User: What surface does this nanobody cover on its target, a nucleotide-binding domain containing protein from Kibdelosporangium philippinense?

Target: MGAAKPGPLSLSSNPPLSGKAAVLACGPSEQVTAMINAGRPDVPLIRSTPERVPELALDLVERGCRRLVVAGTEASHAVVSALGITSGTIGELEDAGVPWIHTRDLALLLVPDGFGEPELFVDATAT

Starting nanobody: QVQLQESGGGLVQPGGSLRLSCAASGTTFSKYYLGWYRQAPGKERELVASIYPSGFTVYAESVEGRFTISRDNVKNTLYLQMNSLKPEDTAMYYCRDNERGSWGQGTQVTVSS

Modelled complex:
């Protein structure tokens, strides 16, 4: 699976997920559909509710996720809070001007509700 | 017609400070993320700082520790406090409401000895 071989992504077990990207999305969107259609088996796409996103984000980071796309305004706030992040450094900007945010060991793309072009997630998770 | 108005720029010596302001008219800043950008002559416009509704702030590496973004909800104004200014901070500075994609007209900051 992809150039850097991730372990299987599992919410109930803990294989390492080093150097890989993941997407946490709340609700349906054109970006989620585009990820499914692009066939990206090396990038986990987890669809959930804002209430469950904090535990999912913590699990992904613990398992070695280094790039995390969070789709949804409420989900984005929940992830930042759960990870205890109060500040970050601006990295590359994606379409629509959404910045990658670098923290110590994790890059975050925090995408507000309804924001961006359909290809945003596919492009953001490309290697 | 732009609904955002930047102010507070000027000429300052290296090591000096400036405080930029961005006033929104016609509507209030909502819980959208807001940002300050800058553009030096011959360069592309770059994001300098953003503030998110939760109070989470992000900065370009080149300004981290020297610039502070903040918001006053009563005055409906976004601020950028710029300390320890360097010649490479010379640029036209713009605020942006990223949800709406609106830009202001800009305010010039020139850092020169």
């Amino acid at each position: 699976m992809g150039a850097a071989k991730p372990g299987p992504l599992s919410l109930s077990s803990n294989p390492p997920l080093s150097g890989k990207a993941a997407v946490l999305a709340c609700g349906p969107s054109e970006q989620v559909t585009a990820m499914i259609n692009a066939g990206r088996p090396d990038v986990p796409l987890i669809r959930s509710t804002p209430e469950r996103v904090p535990e999912l984000a913590l699990d992904l980071v613990e398992r070695g996720c280094r790039r995390l796309v969070v789709a949804g305004t409420e989900a984005s706030h929940a992830v930042v809070s759960a990870l205890g992040i109060t500040s970050g450094t601006i990295g590359e900007l994606e379409d629509a001007g959404v910045p990658w945010i670098h923290t110590r060991d994790l890059a975050l793309l925090l995408v507000p509700d309804g924001f961006g072009e359909p290809e945003l997630f596919v492009d953001a998770t490309a290697t | 017609q732009v609904q955002l108005q930047e102010s507070g720029g000027g000429l300052v010596q290296p090591g000096g400070s400036l405080r930029l302001s961005c006033a929104a008219s016609g509507t209030t800043f909502s819980k959208y993320y807001l940002g300050w950008y800058r553009q030096a002559p011959g360069k592309e416009r770059e994001l300098v700082a953003s503030i998110y509704p939760s109070g989470f702030t992000v900065y370009a590496e080149s300004v981290e520790g020297r610039f502070t973004i903040s918001r006053d909800n009563v005055k409906n104004t976004l601020y950028l406090q710029m300390n320890s200014l360097k010649p490479e901070d010379t640029a036209m500075y713009y605020c942006r409401d990223n949800e709406r994609g609106s830009w202001g007209q800009g305010t010039q900051v020139t850092v020169s000895s």

Reply: It covers an exposed strand edge, target residues 87 to 90, along with the neighbouring strand, loops and part of a helix. CDR2 supplies most of the starting contacts, and numbering is sequential along each chain. All structures and binding changes here are computed, not measured, with the changes reflecting how a structure predictor rates each variant's interface.

User: The first round is F56Y, in CDR2, where F56 lies against target V80, I85, T86, S87, I101 and L110. What happens?

Reply: Predicted binding is greatly reduced, and the nanobody cannot be placed reliably. Tyrosine adds only a hydroxyl, which may be crowded or lack a hydrogen-bond partner in this largely nonpolar pocket.

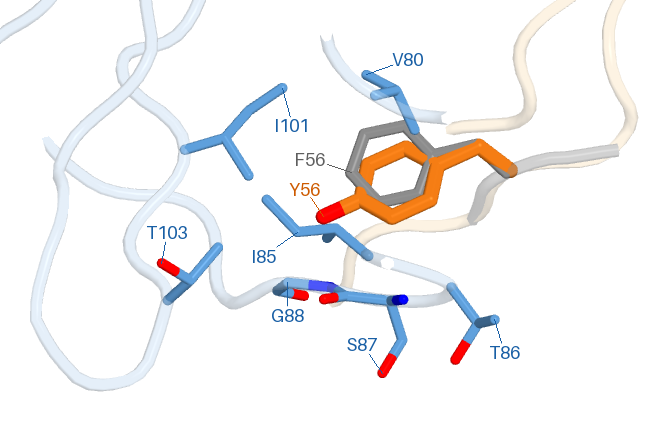
F56Y overlaid on the earlier pose near target V80, I85 and I101, with the old side chain gray, the new one orange and target residues blue. Here and below, any dashes link polar atoms that lie close in one sampled model; the discussion ignores those that don't recur across predictions.

User: What about S54R+F56G? In CDR2, S54 touches target H77, and F56 occupies that pocket.

Reply: The modelled interface deteriorates severely, leaving no trustworthy binding geometry. Glycine would empty the pocket, while arginine brings a bulky charge beside the helix. Either could be responsible.

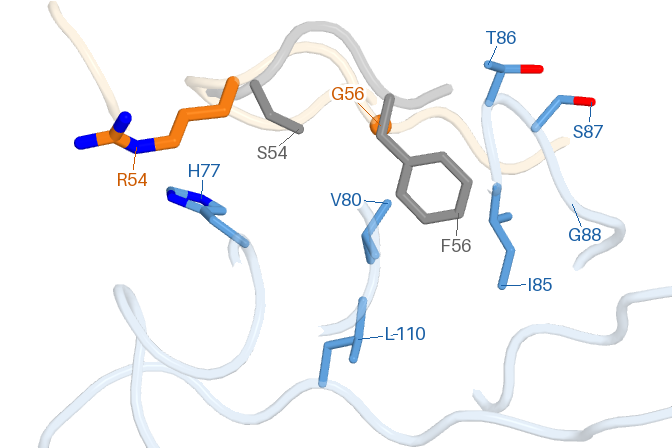
S54R+F56G overlaid on the earlier pose, with target H77, V80 and L110.

User: And F56L, replacing the same ring between target V80, I85 and I101?

Reply: Computed binding goes up sharply, making this the best design so far. L56 keeps target V80, I85, T86 and S87 but no longer reaches I101 or L110. Binder Y32 gains target T73, while binder S54 loses H77. A smaller hydrophobic side chain probably lets the loop settle more comfortably.

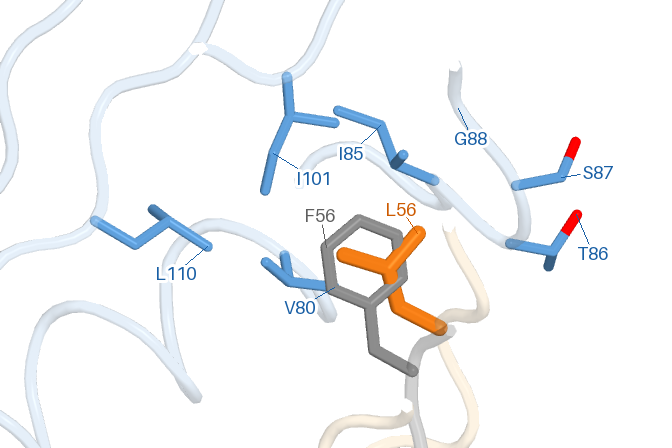
F56L among target V80, I85, T86 and S87.

User: With L56 resting on target V80, I85, T86 and S87, what does L56R do?

Reply: The predicted effect is strongly negative, and the binder's placement becomes uncertain. Burying a long, charged side chain among nonpolar groups is likely costly. Leucine stays.

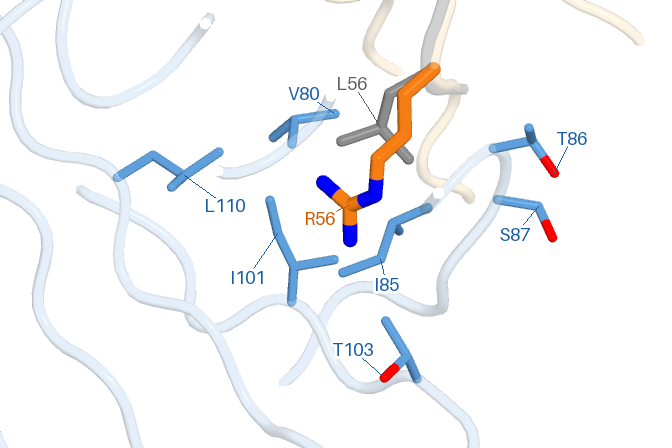
L56R overlaid on the earlier pose, near target V80, I85 and I101.

User: Y59 in CDR2 forms backbone hydrogen bonds with target G88 and I90. How does Y59N fare?

Reply: Predicted binding is essentially unchanged, so Y59 is retained. Asparagine makes the same bonds. They join main chain to main chain, as in a β-sheet, which probably explains why the side chain matters little.

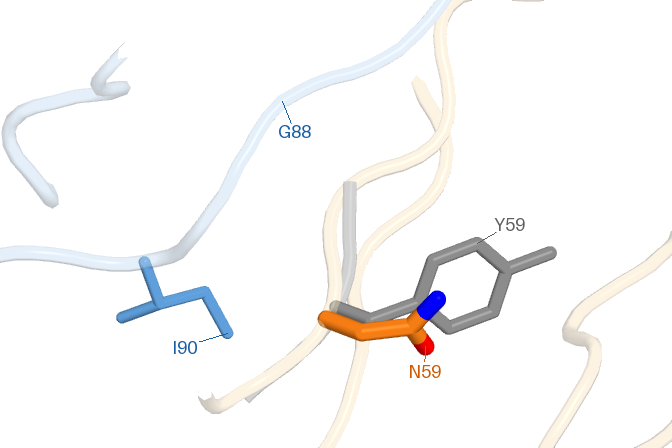
Y59N beside target G88 and I90.

User: What follows from Y52R+L56S? Y52, also in CDR2, lies on target I101 and L110, and L56 sits against V80 and the I85 to S87 stretch.

Reply: The pair scores far below the best design so far and yields no dependable complex. Both substitutions put polar groups against hydrophobic surface, a plausible cause, though this round cannot separate their effects.

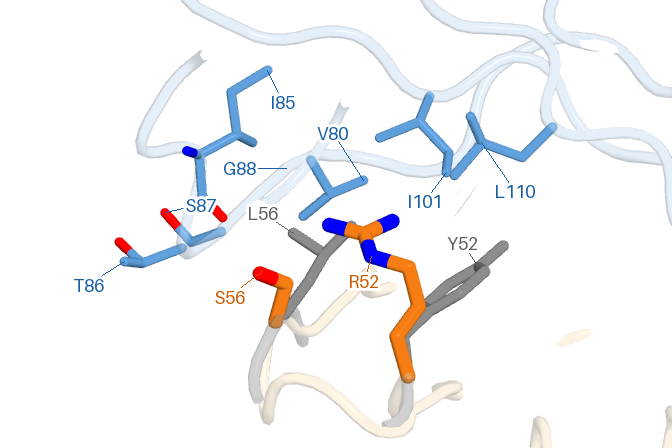
Y52R+L56S overlaid on the earlier pose, with target V80, I101 and L110.

User: Binder S54 now only grazes target V80. What comes of S54F?

Reply: The modelled interface improves, and this becomes the best design so far, carrying S54F and F56L. The ring meets target S76, H77, V80 and L110. It appears to cover a patch along the helix that serine is too small to fill.

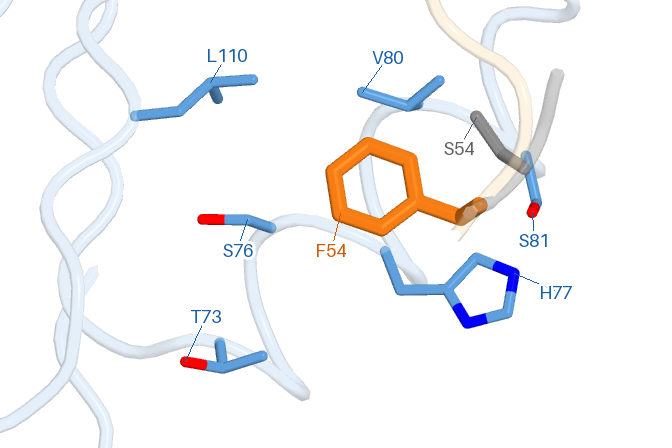
S54F with target S76, H77, V80 and L110.

User: T28 in CDR1 has no persistent contact with the target. Does T28I change anything?

Reply: Computed binding holds about level, and the substitution is not kept. I28 also stays clear of the target. Binder Y32 loses its contacts with target T73 and P112, which hints that they contribute little.

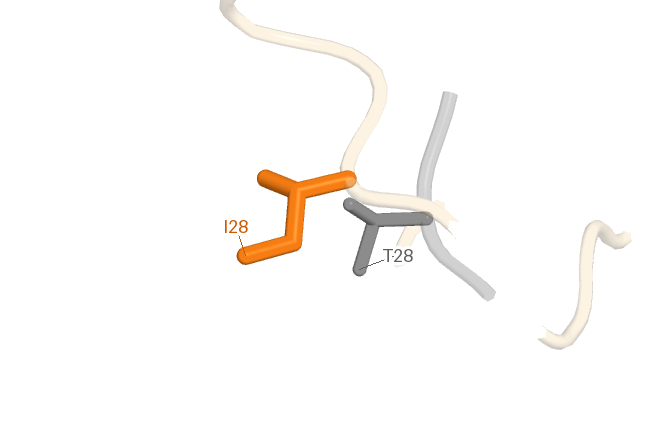
T28I, with no target residue close enough to draw.

User: How about S50D+E99S? Binder S50 in CDR2 brushes target I90, and binder E99 in CDR3 brushes target F115.

Reply: The predicted effect is neutral, so neither is adopted. D50 lightly touches target P99, S99 remains marginally in contact with F115, and binder Y32 again loses T73 and P112. Both positions seem peripheral, although opposing effects could cancel.

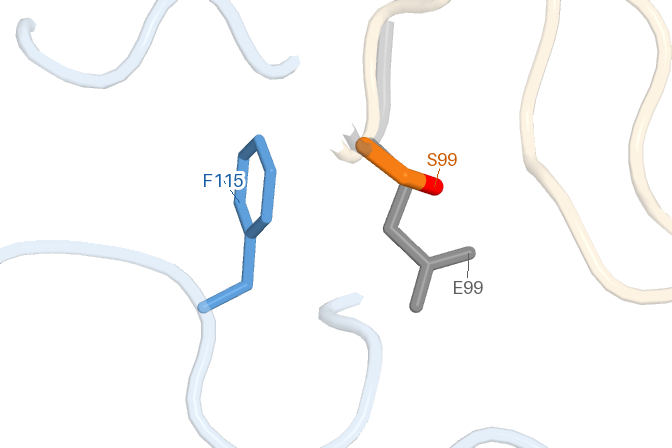
E99S near target F115.

User: T57 in CDR2 hydrogen-bonds through its backbone to the backbone of target T86 and G88. What is the result of T57R?

Reply: It scores about level with the best design so far, which keeps T57. R57 makes only glancing contact with target T86, S87 and G88. The contacts do not explain why losing the steady hydrogen bonds costs so little.

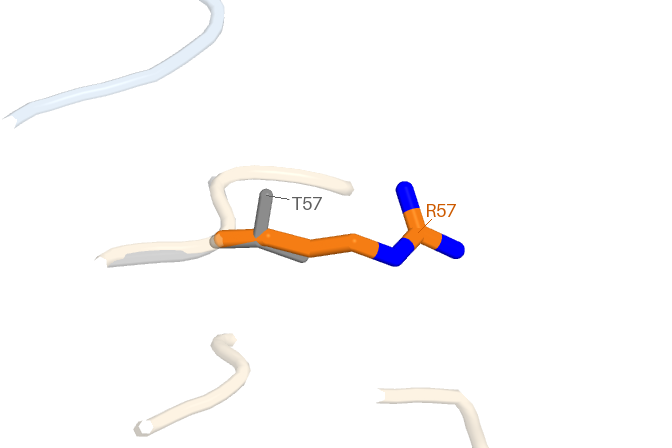
T57R with the old binder overlaid on the new pose and no target residue close enough to draw.

User: Consider Y32K+L56I. Y32 in CDR1 touches target T73 and P112 and hydrogen-bonds to S76, while L56 contacts V80, T86 and S87.

Reply: Computed binding goes down, so both are dropped. The nanobody shifts: K32 has no lasting contact, I56 meets target V80, T86 and L110, and binder Y33 and N98 pick up target F115. Isoleucine branches closer to the backbone and may fit less well than leucine, but the lysine could also contribute.

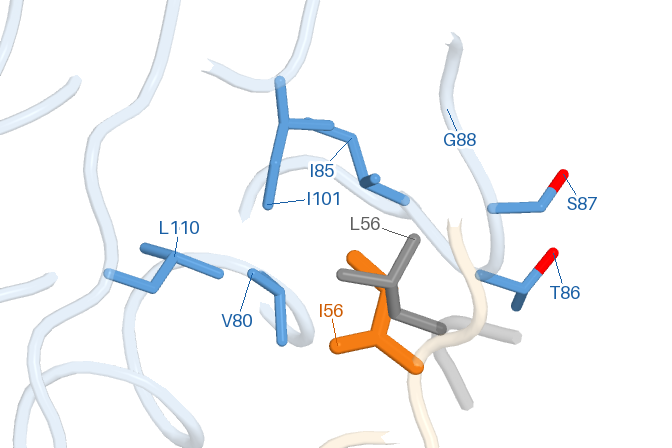
L56I among target V80, T86 and L110.

User: What if Y32N alone replaces that tyrosine at target T73, S76 and P112?

Reply: Predicted binding is about the same, and Y32 stays. N32 makes no regular contact, while binder P53 gains target T73. The tyrosine's interactions, including its hydrogen bond, look dispensable.

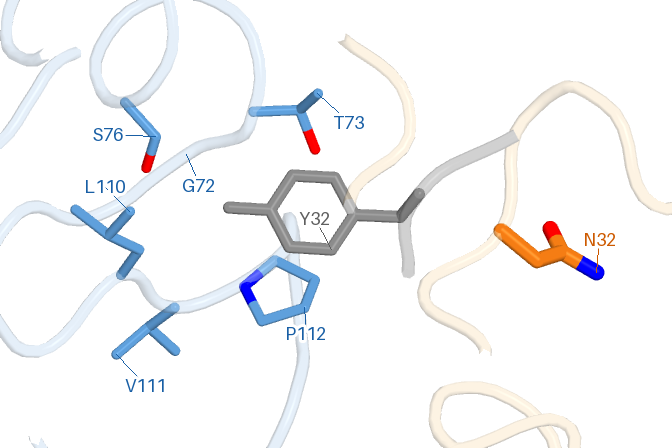
Y32N near target T73, S76 and P112.

User: Its CDR1 neighbour Y33 rests against target P112 in the best design so far. How does Y33F compare?

Reply: The modelled interface neither improves nor deteriorates appreciably, so it is not carried forward. F33 touches target G97, V98, P99, P112 and F115. The hydroxyl seems unnecessary, and a wider spread of contacts need not bring a predicted gain.

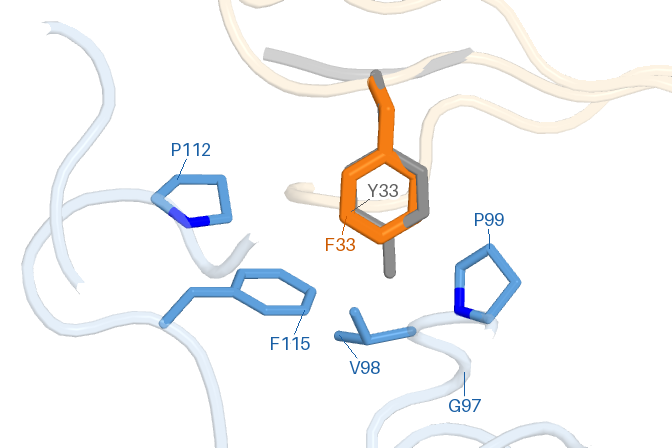
Y33F with the old binder overlaid on the new pose, beside target G97, P99, P112 and F115.

User: What does Y52D do, given that Y52 covers target I101 and L110?

Reply: Predicted binding is heavily reduced. D52 makes no stable contact, binder F54 loses target S76 and V80, and binder Y32 loses T73. A short, charged side chain cannot cover that hydrophobic patch, and the tyrosine may also help position F54. This fits the earlier Y52R+L56S result, and Y52 remains.

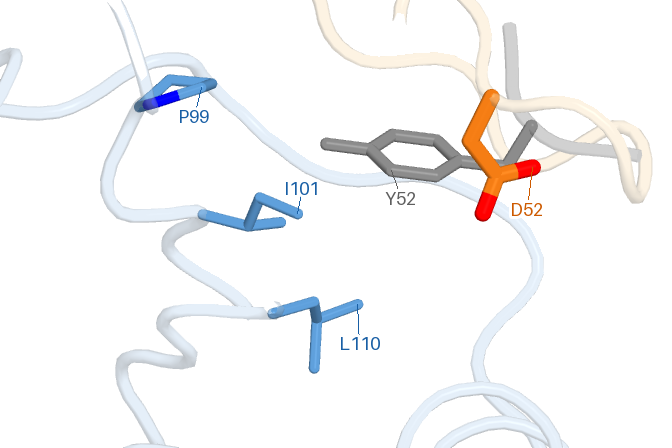
Y52D near target P99, I101 and L110.

User: And Y32I, in place of the tyrosine touching target T73, S76 and P112?

Reply: Computed binding hardly moves, and the design is left as it is. Like asparagine, isoleucine fails to engage the target steadily. With both a polar and a nonpolar replacement tolerated, this position appears to carry little of the interface.

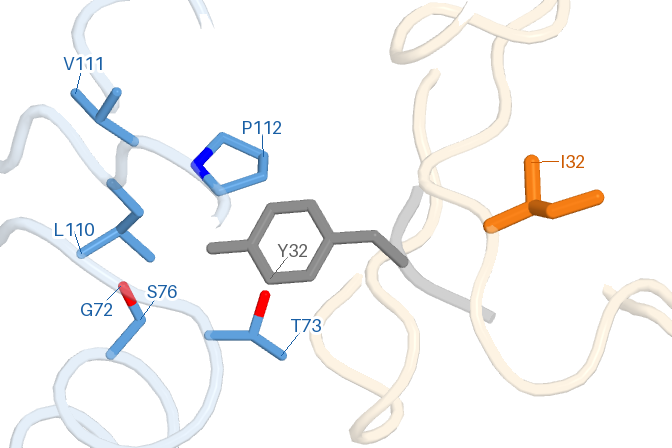
Y32I near target T73, S76 and P112.

User: V58 in CDR2 sits against target G88, I90 and I101. What is the effect of V58T?

Reply: The predicted effect is negligible, so valine is retained. T58 touches the same residues. Threonine has nearly the shape of valine, which probably preserves the fit despite its hydroxyl.

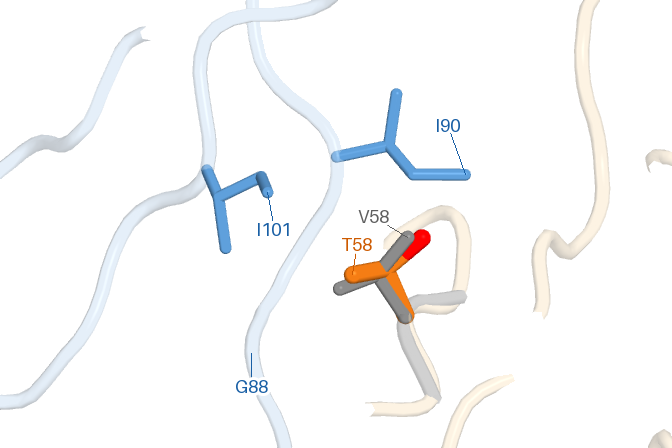
V58T against target G88, I90 and I101.

User: How does Y33R+V58I fare, with Y33 on target P112 and V58 on G88, I90 and I101?

Reply: It scores above the best design so far and takes its place. R33 hydrogen-bonds to the backbone of target G97 and lies against P99, as Y33 does in the starting design. I58 keeps valine's contacts and adds target P99. Arginine's reach and isoleucine's extra carbon could each help, but neither substitution is tested alone.

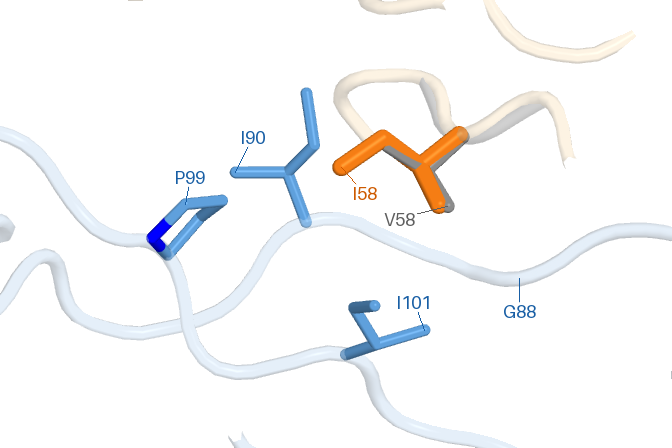
V58I with the old binder overlaid on the new pose, among target G88, I90, P99 and I101.

User: Which design is best overall?

Reply: The one carrying Y33R+S54F+F56L+V58I. It scores far above the starting nanobody, and its interface is predicted with confidence.

Final nanobody: QVQLQESGGGLVQPGGSLRLSCAASGTTFSKYRLGWYRQAPGKERELVASIYPFGLTIYAESVEGRFTISRDNVKNTLYLQMNSLKPEDTAMYYCRDNERGSWGQGTQVTVSS

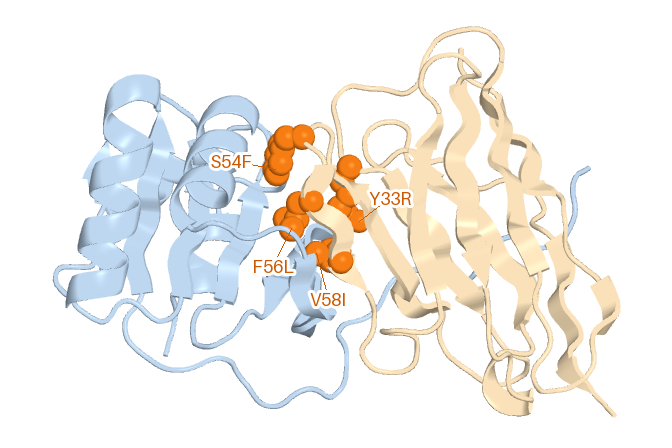
The final complex, with the target pale blue, the binder pale orange and side chains that differ from the start as orange spheres.

User: What does this target want from a binder?

Reply: The predictions favor a CDR2 that pairs with the exposed strand and covers the hydrophobic surface beside it. The backbone of binder T57 and Y59 bonds to target T86, G88 and I90, and both positions tolerate the replacements tried. From the framework, L47 touches target I90 and P99 and E64 hydrogen-bonds to T89, though neither is varied.

Side chains seem to matter most at binder positions 52, 54 and 56. The predictions favor tyrosine at 52 over target I101 and L110, phenylalanine at 54 along the helix, and leucine at 56 by I85 to S87. Position 58 accepts a compact branched residue, with isoleucine favored in combination with R33, which reaches the target's G97 backbone. Binder positions 28 and 32 look permissive.

The changes to avoid are tyrosine or arginine at 56 and aspartate at 52, each of which sharply lowers predicted binding by itself. Glycine, serine and isoleucine at 56, and arginine at 52, are also suspect, but appear only in paired substitutions.